# Designing a nanobody against ribonuclease VapC

The target is ribonuclease VapC from Actinomycetes.

Target sequence: MTYLLDTNVISELRKSSRVANPSVRAWVAARRPSELYLSVITVMEIEIGIGRVERRDSVQGKRLRSWLEDEVLDVFAGRILDLDLASARRAAQSHVPDPRPERDTMIAATASEHGMTVVTRNTKDFSQLGVPTIDPWTS

Starting nanobody, numbered sequentially like the target: QVQLVESGGGLVQVGGSLRLSCVVSGSTFSRSWIGWYRQAPGKRREMVADIVLGTLTMYAGSVKGRFTISRDNAKKTSYLQMNNVKPEDTGVYYCRLDNDKEYWGQGTQVTVSS

Computed backbone of the complex, before any changes:
Amino acid sequence: MTYLLDTNVISELRKSSRVANPSVRAWVAARRPSELYLSVITVMEIEIGIGRVERRDSVQGKRLRSWLEDEVLDVFAGRILDLDLASARRAAQSHVPDPRPERDTMIAATASEHGMTVVTRNTKDFSQLGVPTIDPWTS
Amino acid sequence: QVQLVESGGGLVQVGGSLRLSCVVSGSTFSRSWIGWYRQAPGKRREMVADIVLGTLTMYAGSVKGRFTISRDNAKKTSYLQMNNVKPEDTGVYYCRLDNDKEYWGQGTQVTVSS
């Protein structure tokens, strides 16, 4: 089984072991690296967050930048999924009849096109998009 | 060809310390999940410590606070520092590497004696 990790999971795992939620840490540790993927949309969300911090606090921004470049992108090399044409078309369909958060629809469409389960704290948002979800905070 | 070579096992007194090393060759190390497992006579192999996603460390409850896993990416080496050892820590300790495939070392014996 393969899993697409949402931004909130990756952000939680960056925290120290004293602060990070133990259920999230345990859930991830019970996986194999070949089972875990990111969407490019998740990477984009991380980049946006880092850019905001860099404007307010250049020291912390540099630490987060190093974390992204030296840990996240390295660890997930080969497992970061693009938003291809099929996924983009599927994501667009999720906006009719009712508009949805755009980034969530893109992540959900990516998971659907690859037969993956979305791992997120926000399971209601993703389950309404018709993709299997897991909340590692309660698992 | 991927090779995992454990070293540092041996005889240690109760309450003592021992450091195990696992040198990895033939595979990318920095992206891999690294672990130490152990098997006591007549028991199943159990997880002792893992480093997953580069920096996330997990420990078996029985060793938490006493053992520390670490890694040196430049040397492609995983370490298990075993402090305040107990008789129940006796067993064969295996290094584990997981990336696209799962790899195991041949094991190193740790014997805790009074």

Every structure and outcome here is a computer prediction, and none has been measured in a lab.

## The binder's CDR loops

Problem: The first candidate combines L53E and T55V in CDR2 with N99A in CDR3. Its parent, the starting nanobody, has no reliable placement on VapC, so the old residues' contacts are unknown. What does adding a charge while removing two polar groups do?

Solution: The candidate underperforms in silico and is dropped. Its placement is also uncertain, and no single swap can be blamed.

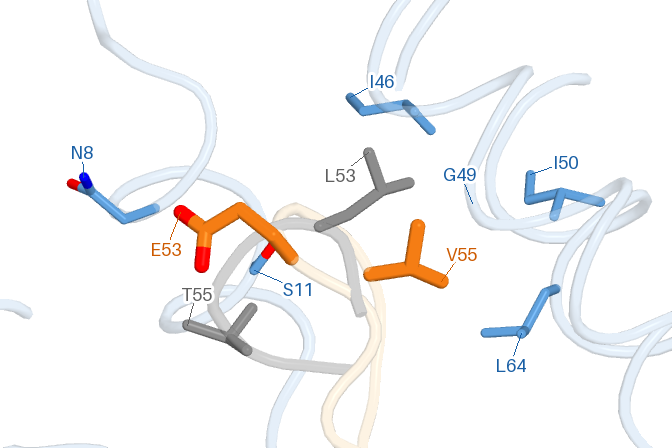
L53E and T55V, with the parent laid onto the new pose, near target N8, S11, I46, G49, I50 and L64 (old side chains gray, new ones orange, target residues blue). Here and below, any dashes link polar atoms that lie close in one sampled model; the text counts only contacts that most of the models share.

Problem: G54S gives a flexible CDR2 glycine, with no known partner, a small hydroxyl side chain. Does that matter?

Solution: The swap is predicted to be neutral, so G54 stays. No dependable contacts emerge for serine.

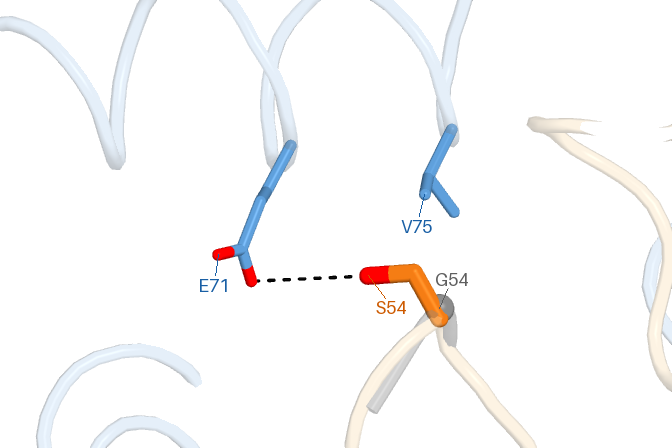
G54S with target E71 and V75.

Problem: L56V shortens a hydrophobic CDR2 side chain in the same unplaced parent. How does valine compare?

Solution: Predicted affinity is about the same, and leucine is kept. The complex remains too uncertain to interpret.

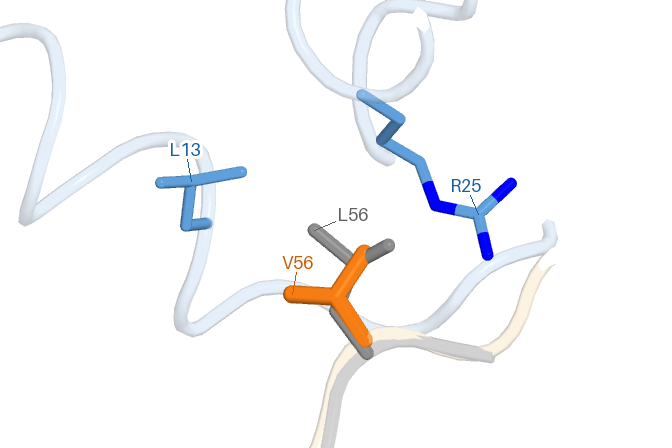
L56V with target L13 and R25.

Problem: N99L replaces a CDR3 amide, whose contacts are unknown, with a hydrocarbon of similar size. What follows?

Solution: A predicted loss follows, and the parent stands. There is no trustworthy pose to explain it.

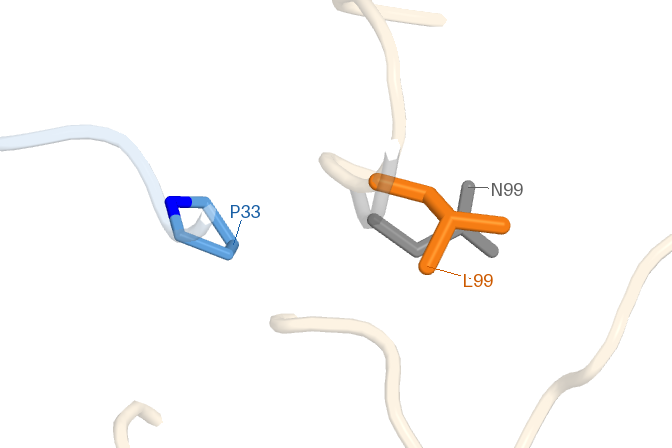
N99L beside target P33.

Problem: T57Y puts a large aromatic ring in place of a CDR2 threonine with no established contacts. Does the bulk make a difference?

Solution: The candidate roughly matches the parent in silico and is not kept. Its position on the target is still unsettled.

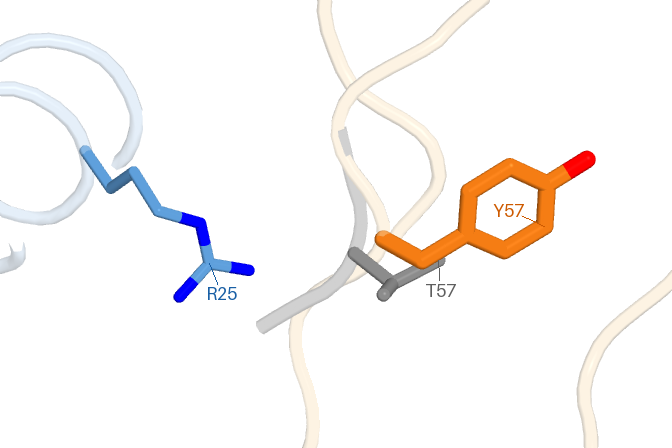
T57Y beside target R25.

Problem: L56Y adds a ring to CDR2, while in CDR3 R96K keeps a positive charge and N99V removes an amide. None of the old residues has a known partner. How does the trio fare?

Solution: Predicted affinity decreases, and all three are discarded. Position 99 has changed in every loss so far, but this uncertain complex cannot single it out.

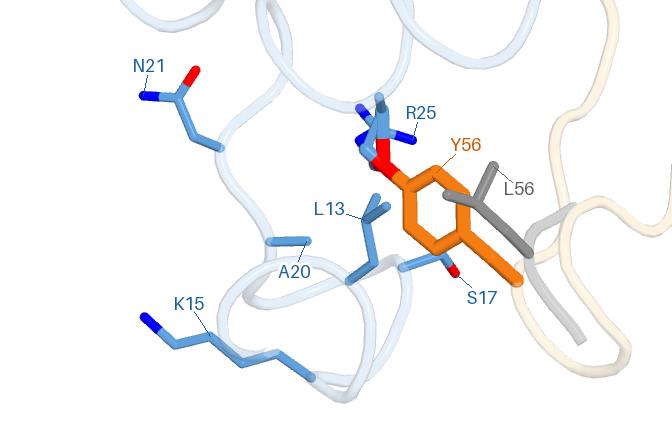
L56Y with target L13, K15, S17, A20, N21 and R25.

Problem: In CDR1, R31Y trades a flexible, charged side chain, as yet unplaced, for an aromatic one. Which way does the prediction move?

Solution: The swap is predicted to diminish binding, so the binder keeps R31. No reliable contacts show why.

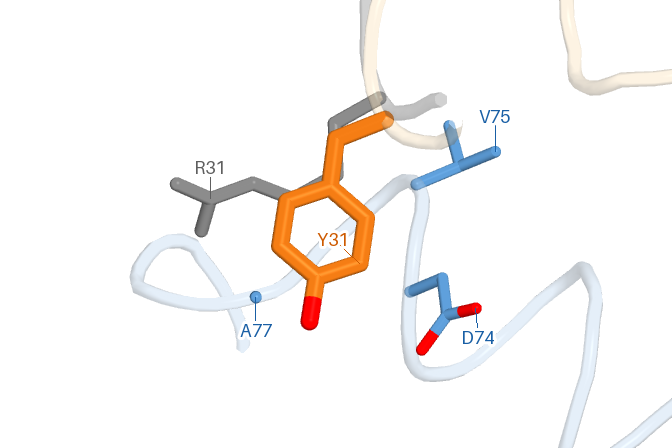
Binder swap R31Y with target D74, V75 and A77.

Problem: D98L turns an acidic CDR3 residue, with no known partner, into a hydrophobic one. What is the effect?

Solution: This candidate outperforms in silico and becomes the parent. The nanobody now has a well-defined pose, with L98 against target R32 and P33. Leucine probably suits the proline ring and the arginine's hydrocarbon stem better than a strongly hydrated aspartate does.

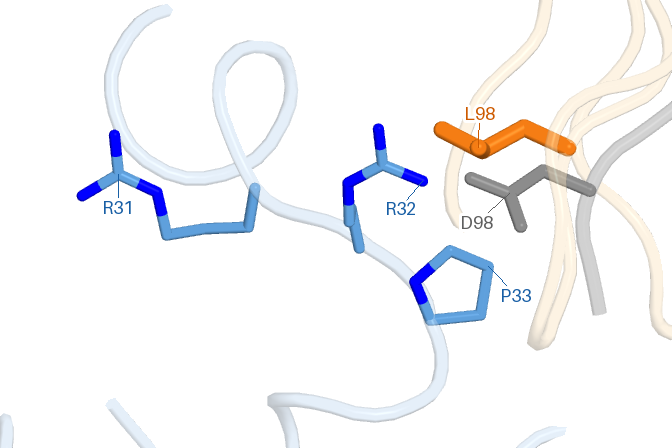
D98L with target R31, R32 and P33.

## CDR2 and its neighbour CDR1

Problem: Binder L53 now rests against target V28 and F76. What happens when L53E is made alone?

Solution: The predicted loss is large, and leucine stays. The glutamate variant has no dependable pose, likely because burying a carboxylate among nonpolar side chains strips away its water without compensation.

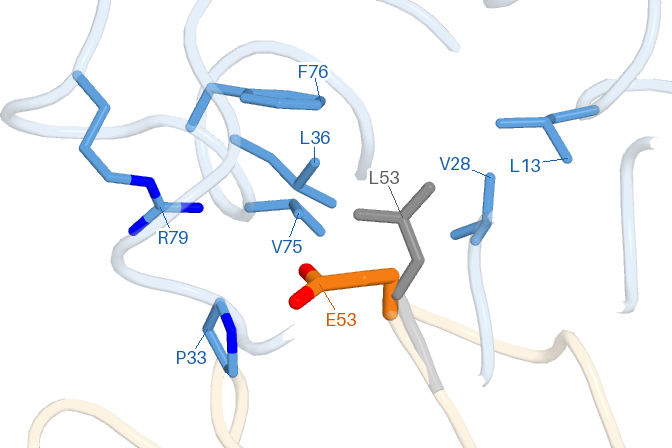
L53E laid onto the parent's pose, with target L13, V28, P33, L36, V75, F76 and R79.

Problem: M58 in CDR2 lies along a target helix, touching R25, A26 and A29. How does the shorter, acidic side chain of M58D fare?

Solution: Predicted affinity increases, and M58D is carried forward. D58 touches only target R25, and it is binder D50 that gains a salt bridge to that arginine. Binder W33 exchanges packing against target R31 and R32 for hydrogen bonds to the backbone of target V28 and R31, while binder R31 leaves target D74. The gain may reflect both extra negative charge near the arginine and a resettling of the interface.

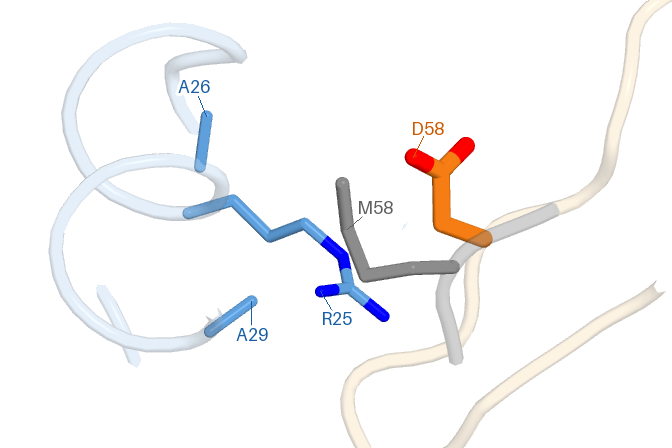
M58D with target R25, A26 and A29.

Problem: S32 in CDR1 only grazes target P33. What does the much larger side chain of S32Y do?

Solution: It is predicted to be strongly deleterious and is rejected. The pose becomes uncertain, suggesting that there is no room for a ring here. A light contact need not mean an empty pocket.

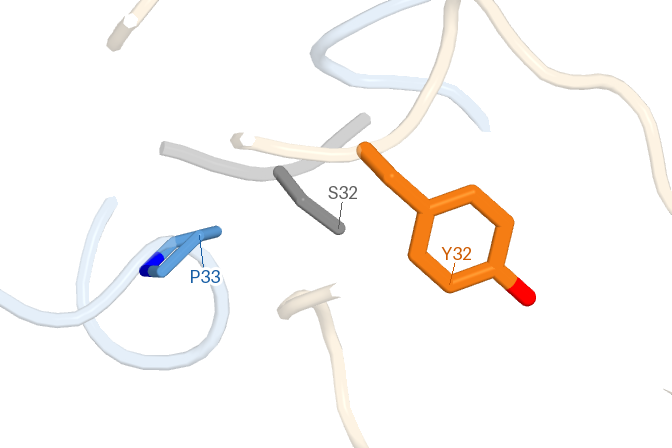
S32Y beside target P33.

Problem: In the current parent, L53 contacts target L13 and F76. L53S makes it small and polar without adding charge. How does that compare?

Solution: Predicted affinity decreases sharply, so L53 remains. The pose is again unreliable. Since both serine and glutamate lose, the likely common cause is the missing hydrophobic contact.

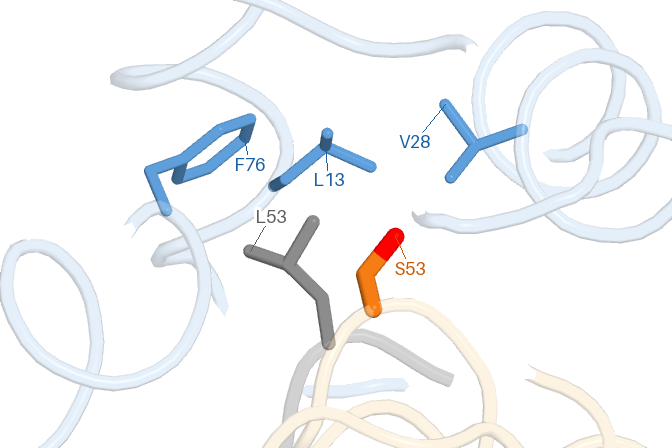
L53S laid onto the parent's pose, with target L13, V28 and F76.

## Around target P33 and S34

Problem: Binder N99 makes only glancing contact with target R32, P33 and S34. What comes of placing an aromatic ring there with N99F?

Solution: The swap is predicted to boost binding greatly and joins the parent. F99 lies against target P33 and S34, and its backbone hydrogen-bonds to S34, including to that residue's backbone. Binder L53 also reaches target V75. The flat ring may seat CDR3 so that these bonds can form. Hydrophobicity alone may not suffice, since leucine underperforms here, though in an earlier parent.

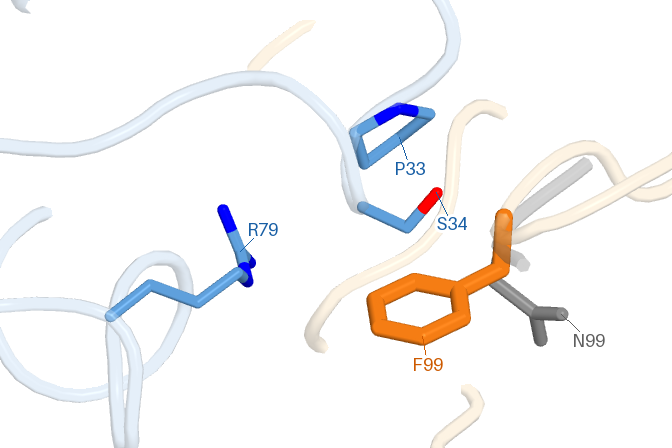
N99F with target P33, S34 and R79.

Problem: D50N neutralizes the salt-bridge partner of target R25. L53S shrinks the residue touching target L13, V75 and F76, and F99Y adds a hydroxyl to the ring on target P33 and S34. What is the net result?

Solution: The candidate underperforms by a wide margin in silico and is dropped. Y99 keeps the old contacts and adds a hydrogen bond to target R79, but N50 has no stable partner and S53 turns to hydrogen-bond with target E71. Among other shifts, binder W33 loses its bond to target V28. The missing hydrophobic contact and salt bridge probably outweigh the new bonds, and tyrosine's own effect is unknown.

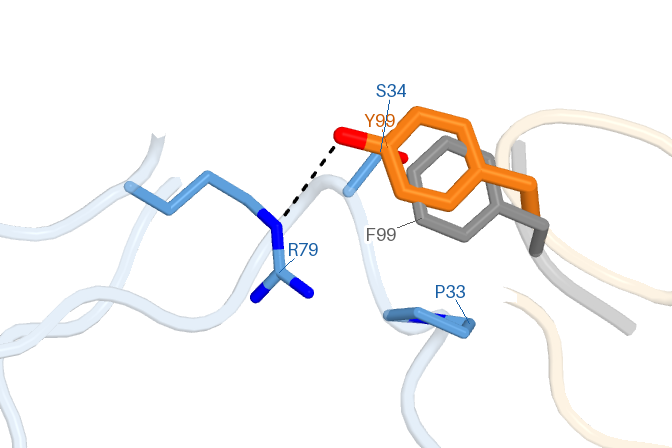
F99Y with target P33, S34 and R79.

## The target loops at A77 and R32

Problem: Binder R31 now touches target V75 and hydrogen-bonds to the backbone of target A77. How does R31Y fare in this parent?

Solution: It brings a large predicted loss, and arginine is retained. Tyrosine contacts target D74 and A77 but lacks the hydrogen bond. A long, flexible, positive donor seems better suited to reaching that backbone near an acidic residue.

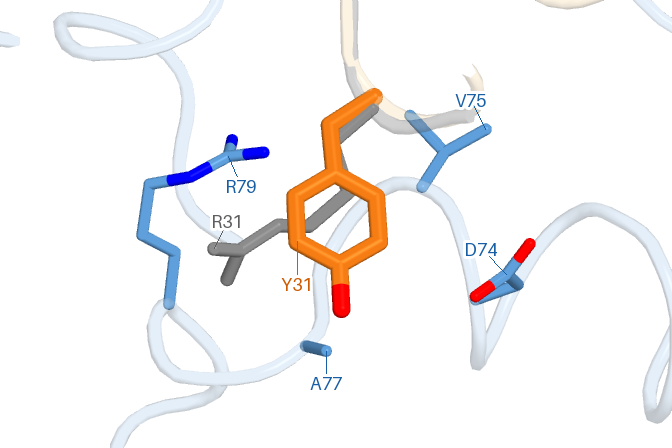
Binder swap R31Y with target D74, V75, A77 and R79.

Problem: T28D adds an acid at a CDR1 position with no lasting target contact. R31K changes the basic residue at target V75 and A77, and V52I enlarges a CDR2 residue touching target R25 and A29. What do they do together?

Solution: The combination is predicted to be beneficial and becomes the parent. K31 keeps the backbone bond and lies against both target V75 and A77, I52 additionally reaches target V28, and D28 has no steady partner. Binder S30 loses its hydrogen bond to target D74, and binder L53 leaves target V75. Closer packing may explain the gain, but no one swap can take the credit.

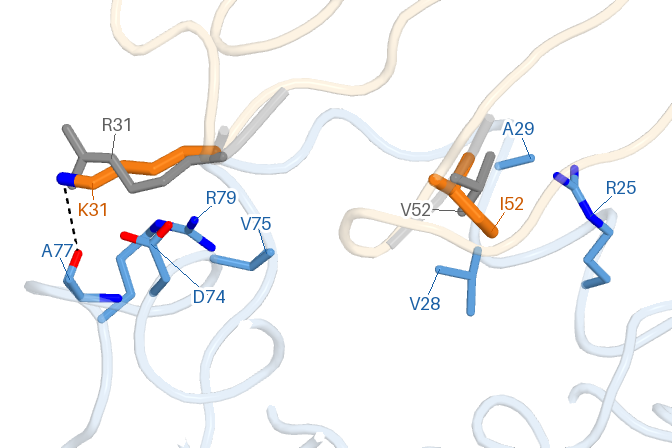
Binder swaps R31K and V52I with target R25, V28, A29, D74, V75, A77 and R79.

Problem: D100 in CDR3 hydrogen-bonds to target R32 through its own backbone. Does changing the side chain with D100T matter?

Solution: The swap is predicted to diminish binding, so D100 stays. The backbone bond survives, but binder K31 loses packing against target A77, and binder L56 against target S17 and R25. The local contacts do not explain this, although aspartate's charge may suit the nearby arginine.

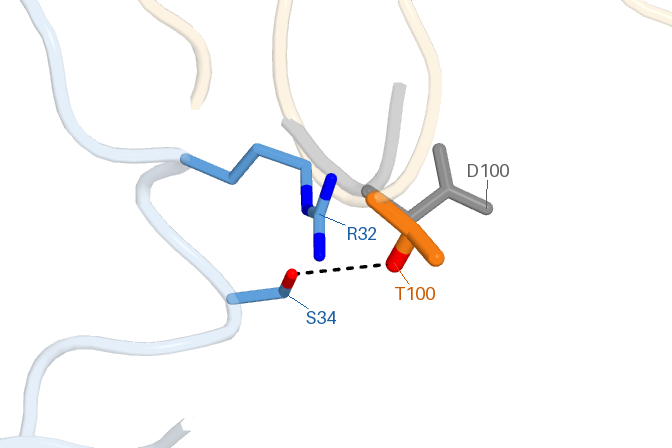
D100T with target R32 and S34.

## The whole interface

The best design carries T28D, R31K, V52I, M58D, D98L and N99F. It far outperforms the start in silico, and its interface is confidently predicted.

Final sequence: QVQLVESGGGLVQVGGSLRLSCVVSGSDFSKSWIGWYRQAPGKRREMVADIILGTLTDYAGSVKGRFTISRDNAKKTSYLQMNNVKPEDTGVYYCRLLFDKEYWGQGTQVTVSS

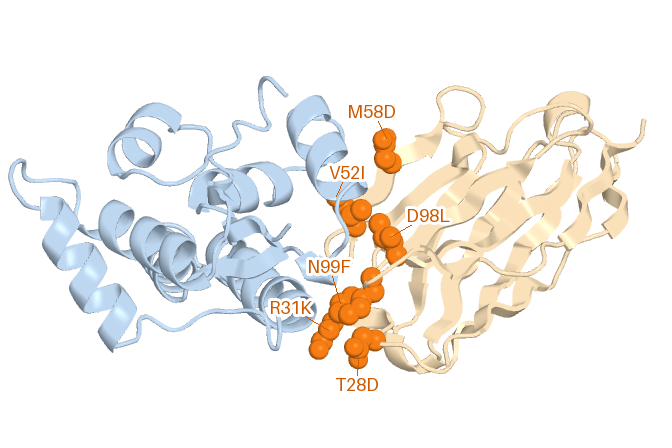
The final complex, with the target pale blue, the binder pale orange and side chains that differ from the start as orange spheres.

In CDR2, the predictions favor a hydrophobic L53 against target L13 and F76, with I52 and L56 covering nearby surface. They also favor acids around target R25, where binder D50 makes the salt bridge and D58 sits alongside. Binder T55 adds a hydrogen bond to target E71.

In CDR3, they favor a nonpolar L98 and an aromatic F99 around target P33, with backbone hydrogen bonds to target R32 and S34, and aspartate over threonine at binder position 100. In CDR1, they favor lysine or arginine at position 31 to reach the backbone of target A77. Binder W33, never varied, touches target A29, P33, L36 and V75 while bonding to the target's backbone.

The swaps to avoid, by these predictions, are a polar or charged residue at binder position 53 and tyrosine at 31 or 32.